# Reviewing a minibinder against a Sigma-70 family sigma factor

A threonine sits amid the phenylalanines and arginines of this site, a small polar residue where oily surface meets positive charge. It belongs to the target, an RNA polymerase sigma factor of the Sigma-70 family from Hyphomicrobiales.

Target sequence, possibly a single domain: MIDMSRSGDLQAEIVSLIPALRAFARTFHRNSVDAEDLVQETLTKALANLGQFDPGTRMKSWLFTIMRNTFCTKFRIAKREAPGSKKCVSGSGVELPSQE

Starting design, a helical minibinder of 75 residues: MEDEEVLSLVDVIILIQMGGLSYSQKVKLEKAVKEYDRAVFEKVMSDEDFDESTAIELRKKFHEKVMEILKENKN

Computed backbone of the complex, before any changes:
């Protein structure tokens, strides 16, 4: 269980990492609208799942893993609309319990 | 080279899916995608700050590799 003081600290740390998260989003999307959408979705997931953050790990690593998995999941969804295979990563990545 | 002209990952994934590439080009592009993804993720997970300068540097290397592969069939 996370106390309220720690929750505020974690949120402040997330906010401090937003510029880096934007830079990371541009490695997936050159279009700025799509990159900002990926940032927003990543932040929404991170804040919704803050209680799952492992204090023994770095917040940067956790956030960037969420973003990469978010992109991978969207790519898989797009491929399903076209007839095809599933190629999204499985294995060592962090996976959130839910997607929208 | 302008930032909006420098490819990112999704652009190349779409290119591979659209067809019209030789088998050799498709294999090389898929390998380039995997190597780019690994290089970006390793850089992101390092203790160094990840910023726009680092991101564009990695993207430019990826872009140049992709263009080299695409030239194999250019007429």
């Amino acid at each position: 269980m996370i106390d309220m003081s720690r929750s505020g600290d974690l949120q402040a740390e997330i906010v401090s990492l937003i510029p880096a998260l934007r830079a990371f989003a541009r490695t997936f999307h050159r279009n700025s609208v799509d990159a900002e959408d990926l940032v927003q979705e990543t932040l929404t997931k991170a804040l919704a799942n803050l209680g799952q953050f492992d204090p023994g790990t770095r917040m940067k690593s956790w956030l960037f893993t969420i973003m990469r998995n978010t992109f991978c999941t969207k790519f898989r969804i797009a491929k399903r609309e076209a007839p095809g295979s599933k190629k999204c990563v499985s294995g060592s990545g962090v996976e959130l319990p839910s997607q929208e | 080279m302008e930032d909006e002209e420098v490819l990112s990952l999704v652009d190349v994934i779409i290119l591979i899916q659209m067809g019209g590439l030789s088998y050799s080009q498709k294999v090389k592009l898929e390998k380039a995608v995997k190597e780019y993804d690994r290089a970006v993720f390793e850089k992101v997970m390092s203790d160094e700050d990840f910023d726009e300068s680092t991101a564009i540097e990695l993207r430019k290397k990826f872009h140049e590799k992709v263009m080299e592969i695409l030239k194999e069939n250019k007429n």

All structures and changes in binding described here are computed, not measured. Each variant is compared with the baseline, the best design up to that point, and mutations are always in the binder.

## 1. D37Q

Consider D37Q: predicted affinity is neither raised nor lowered, and the baseline stays. In helix 2, D37 forms a salt bridge with target R68, whereas glutamine only grazes target I77. That bridge appears dispensable.

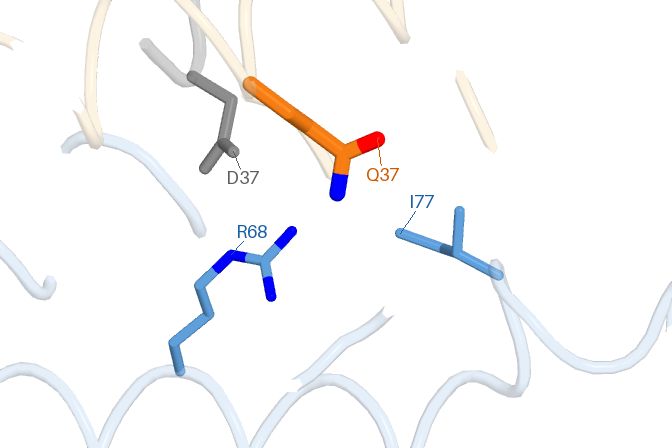
D37Q, with the old side chain gray, the new one orange, and target R68 and I77 blue. Each close-up shows one of several predicted models, with close polar atoms joined by dashes; the discussion ignores those that don't recur across predictions.

## 2. V10I/S46K

It seems from the prediction that V10I/S46K binds less strongly than the baseline. In helix 1, isoleucine keeps valine's contacts and adds target F75. Loop residue 46 loses its backbone hydrogen bond to target K60, and binder F50 leaves target T27. Lysine may be unwelcome near a positive patch, but neither mutation is isolated.

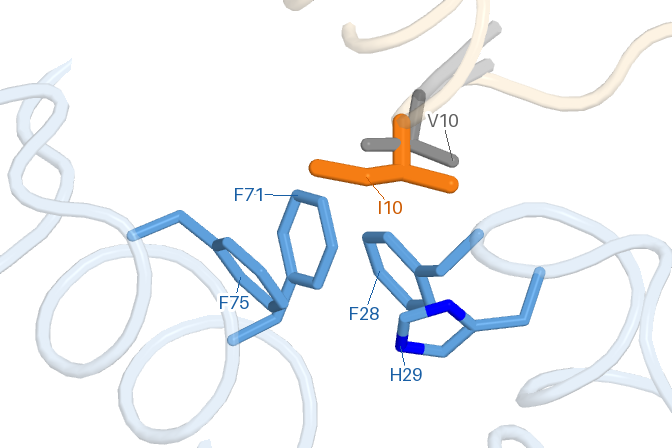
V10I with target F28, H29, F71 and F75.

## 3. Q17E

Introduce Q17E and what you get is a predicted decline in binding. Q17, in helix 1, brushes target K79, but glutamate finds no lasting partner despite its complementary charge. Binder F50 also loses target T27, which the local contacts do not explain.

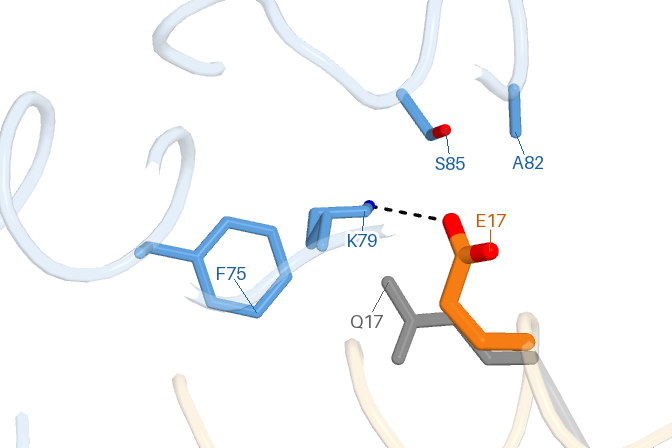
Q17E with target F75, K79, A82 and S85.

## 4. E48Q/R59L

The model says E48Q/R59L greatly weakens the interface. Loop residue 48 keeps its backbone hydrogen bond to target K60. In helix 3, R59 bonds to the backbone of target R26 and rests against T27, while leucine merely skims R26. The binder shifts, and its S8 loses target R26 and F28. The contacts cast suspicion on R59L, though this pair cannot establish that.

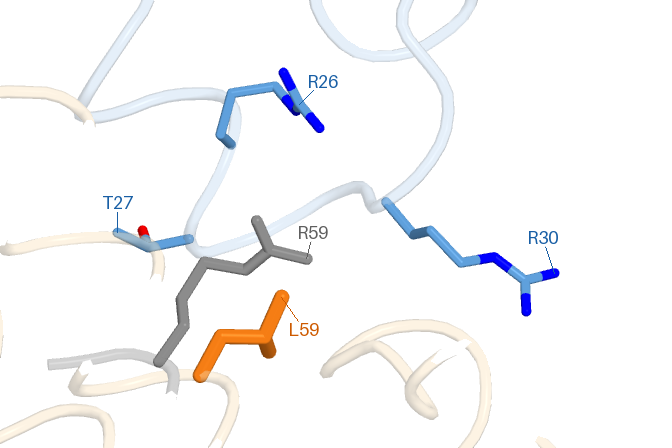
R59L with target R26, T27 and R30.

## 5. L9K/F50Q

Consider L9K/F50Q: predicted affinity falls sharply, and the binder cannot be placed reliably. In the baseline, L9 of helix 1 lies against target F28 and F71, and loop residue F50 covers target A23, F24, T27 and F64. Polar replacements probably suit these largely hydrophobic surfaces poorly, but their separate costs are unknown.

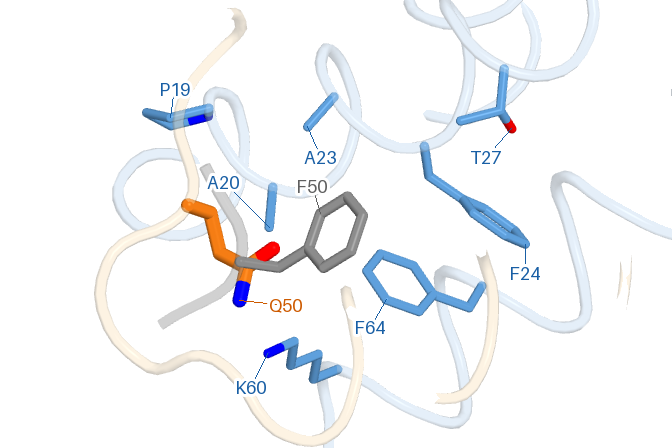
F50Q with nearby target residues, including A23, F24, T27 and F64.

## 6. D47N/F50L

The D47N/F50L variant seems, in the model, to bind less strongly. Loop residue 47 trades a salt bridge with target R58 for a backbone hydrogen bond to K60. Leucine at 50 reaches only target F24, and binder R59 loses its hydrogen bond and its packing. Either the lost charge or the lost ring could be responsible.

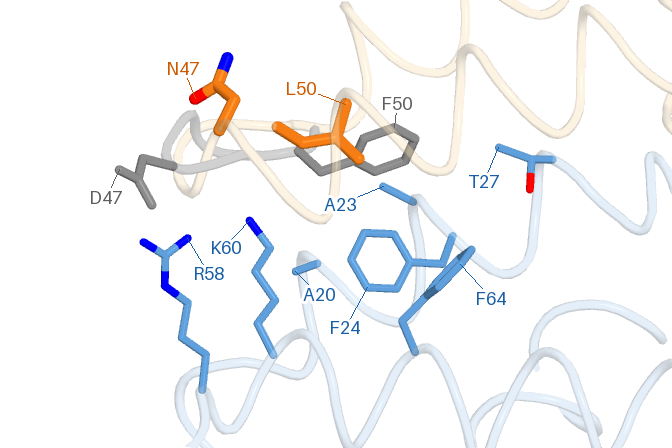
F50L and D47N with target residues including F24, T27, R58, K60 and F64.

## 7. E48N

Introduce E48N and computed binding declines. The backbone hydrogen bond to target K60 fades to a glancing contact. Binder F50 also leaves target T27, and binder R59 loses its bond to target R26, suggesting that this loop helps seat other parts of the interface.

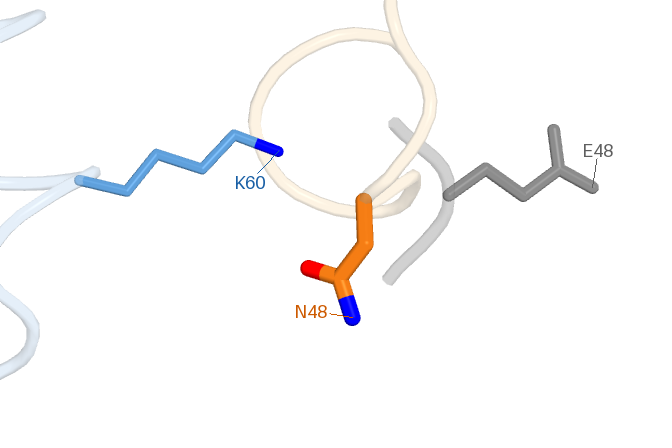
E48N with target K60.

## 8. R59L

The model says R59L alone greatly weakens the interface. Leucine cannot donate arginine's side-chain hydrogen bond to the backbone of target R26, and it settles against target R30. The binder shifts: its E4 loses the bond to target R30, and its S8 again loses target R26 and F28. New packing between helix 2 and target V94 and L96 does not compensate. R59 appears to anchor the pose despite the nearby positive charge of target R26.

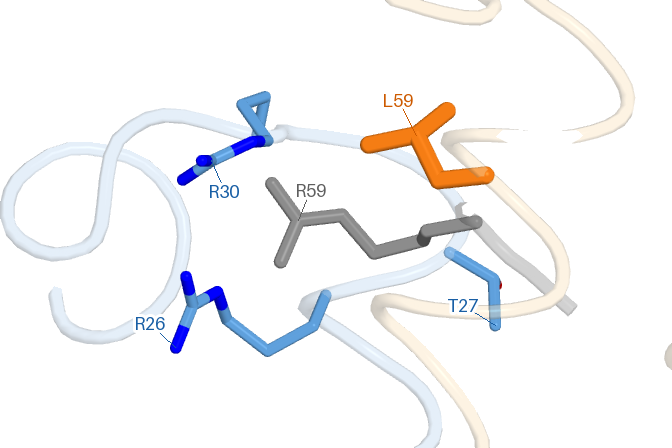
R59L with target R26, T27 and R30.

## 9. E48Q

Consider E48Q on its own: predicted affinity is lowered relative to the baseline. The backbone bond to target K60 survives, but binder F50 loses target T27. Glutamine has about the same size as glutamate, so negative charge probably matters beside this basic patch.

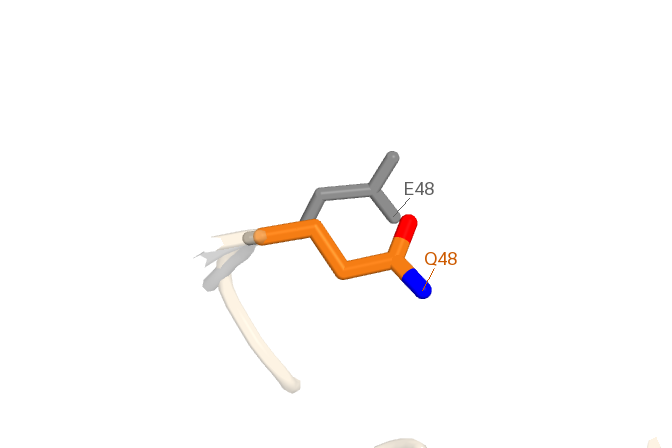
E48Q, with the old binder laid onto the new pose.

## 10. E5I/E48N

It seems that E5I/E48N binds far less strongly in the prediction. Loop residue 5 only brushes target R30 before and after, while N48 again loses the bond to target K60. Binder E4 and S8 give up their hydrogen bonds to target R30 and R26, respectively, and S8 leaves target F28. The drop exceeds that of E48N alone, so E5I probably adds a cost in this combination.

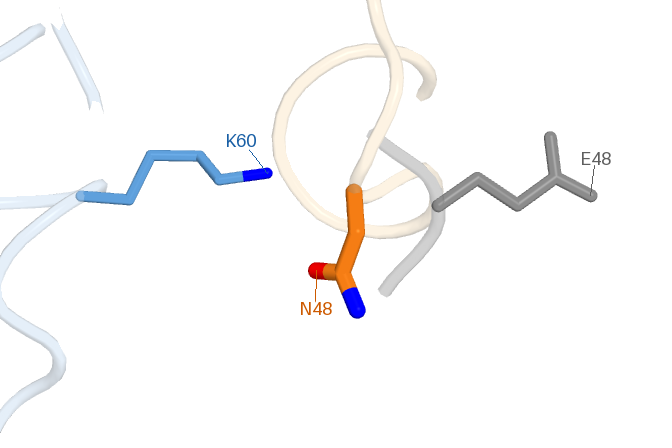
E48N with target K60.

## 11. I13T

Introduce I13T and the expected result is weaker binding. I13, in helix 1, sits against target F71, whereas the smaller, polar threonine meets target S90. Binder E30 gains target S92, but binder D47, E48 and F50 lose their respective links to target R58, K60 and T27. Hydrophobic contact with F71 may help hold the wider arrangement.

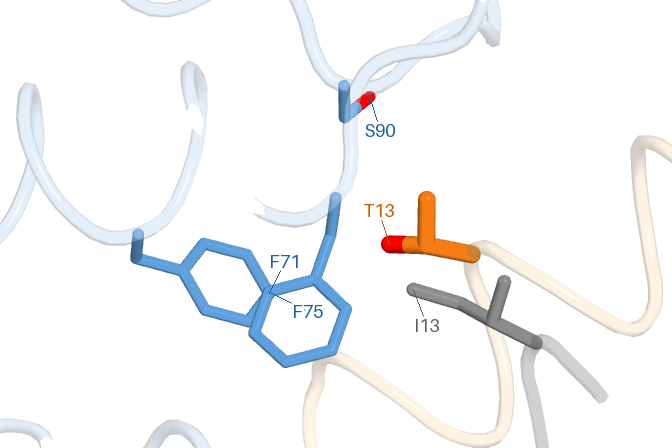
I13T with target F71, F75 and S90.

## 12. E4R

The model says E4R leaves the interface intact, with no gain to carry forward. This loop residue bonds to target R30 through its own backbone either way, which may be why charge reversal is tolerated.

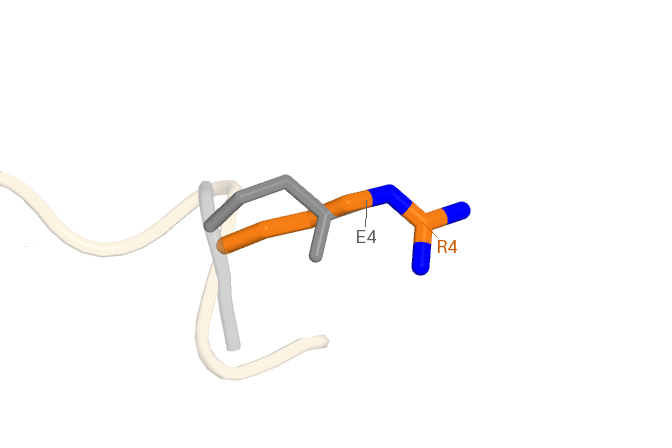
Close-up of E4R.

## 13. E48D

Consider E48D: predicted affinity is lowered, and the starting design remains the baseline. Aspartate keeps the charge but only grazes target K60, and binder F50 again loses target T27. With asparagine, glutamine and aspartate all falling short, position 48 seems to need both glutamate's length and its charge.

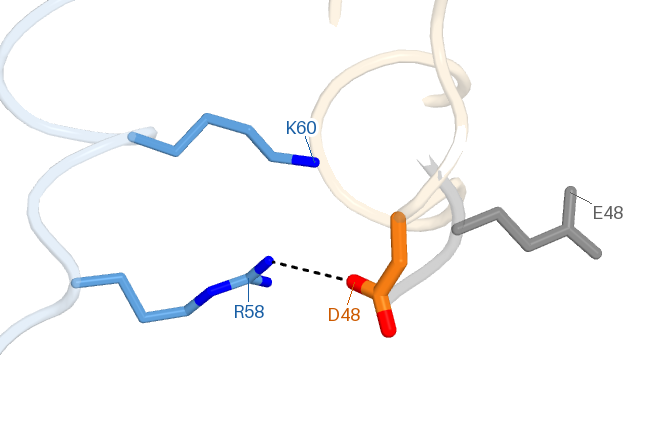
E48D with target R58 and K60.

## 14. D51T

It seems from the prediction that D51T binds more strongly, and it becomes the baseline. Both side chains make only passing contact with target A23, so that contact does not explain the gain. An effect on the shape of the loop carrying binder F50 is one possibility.

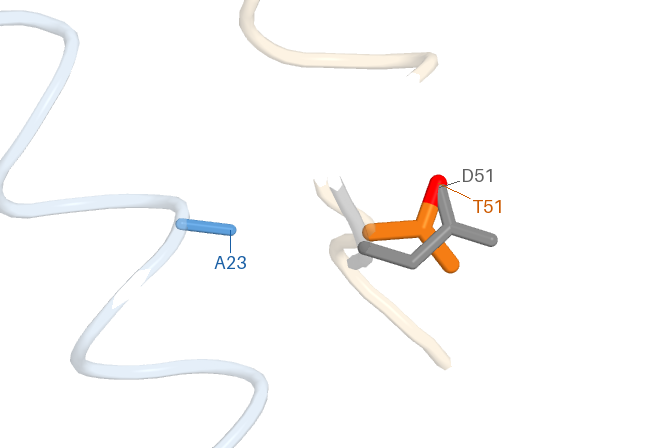
D51T with target A23.

## 15. Q17R/V44A

Introduce Q17R/V44A and what you get is a predicted improvement, so both mutations join D51T in the baseline. In the D51T design, Q17 lies against target F75 and K79, whereas arginine lightly touches target F75 and E95. In helix 2, alanine keeps valine's packing with target F24 and F64 but loses the backbone bond to K60. The binder shifts, its V10 gaining target F75 and its I13 moving from target F75 to I77. This reseating may underlie the gain, which cannot be assigned to either mutation alone.

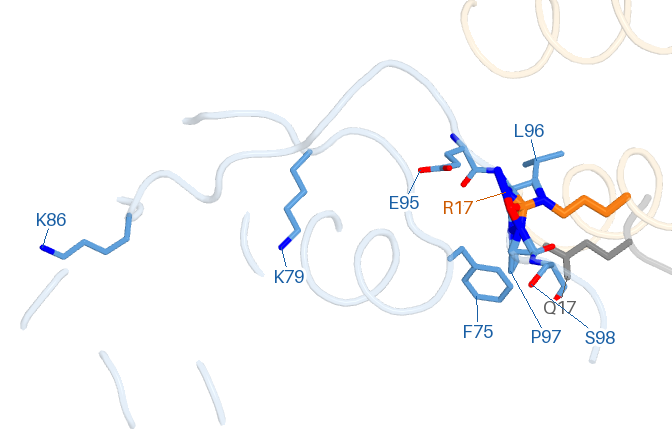
Q17R with target residues including F75, K79 and E95.

## 16. S8A/E30K

The model says S8A/E30K leaves binding about the same, and the pair is not kept. Alanine at loop position 8 loses serine's hydrogen bonds to the backbone of target R26 and R30 but still nestles against F28, H29 and R30. Binder residue 30, in helix 2, has no stable target contact in either form. Binder R59 gains packing with target R30, perhaps offsetting the lost bonds.

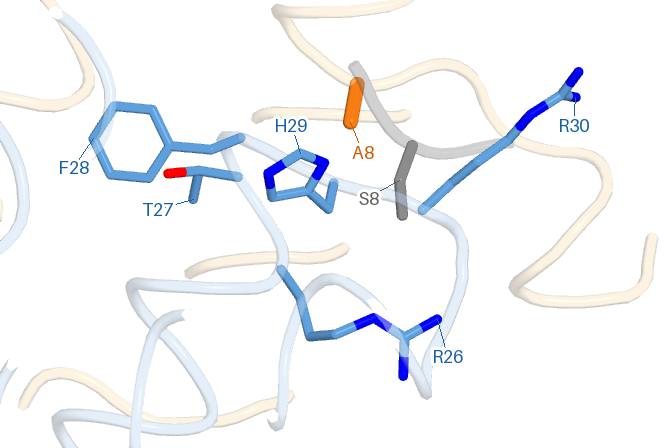
S8A with target R26, T27, F28, H29 and R30.

## The resulting design and what the target wants

The best design is Q17R/V44A/D51T. It is predicted to bind far better than the start, and its interface is modelled with confidence.

Final sequence: MEDEEVLSLVDVIILIRMGGLSYSQKVKLEKAVKEYDRAVFEKAMSDEDFTESTAIELRKKFHEKVMEILKENKN

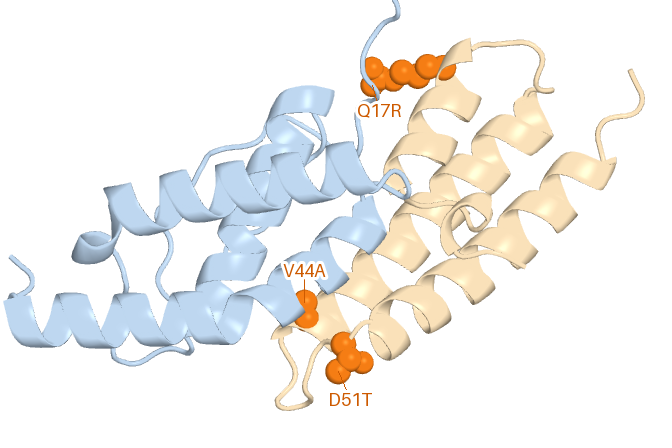
The final complex, with the target pale blue, the binder pale orange, and side chains that differ from the start as orange spheres.

The predictions favor hydrophobic cover for the target's phenylalanines. Binder L9, V10 and I13 gather around target F71, while V40, A44 and the aromatic F50 cover the patch formed by target F24, T27 and F64. Of these positions, only 13 is tested alone, so the case for the others rests on contacts and paired mutations.

Among polar residues, they favor arginine at binder position 59, bonding to the backbone of target R26, and glutamate at 48 beside target K60. Binder D3, D11 and D47 supply salt bridges to target arginines. Threonine at binder position 51 is favored, as are R17 and A44 taken together. Binder positions 4 and 37 tolerate the changes tried, as do 8 and 30 as a pair.

The predictions argue against leucine at 59, a shorter or neutral residue at 48, glutamate at 17, and polar side chains in the hydrophobic contacts. Loss of packing between binder F50 and target T27 recurs in variants predicted to bind less well, so mutations that disturb it, even from a distance, are best avoided.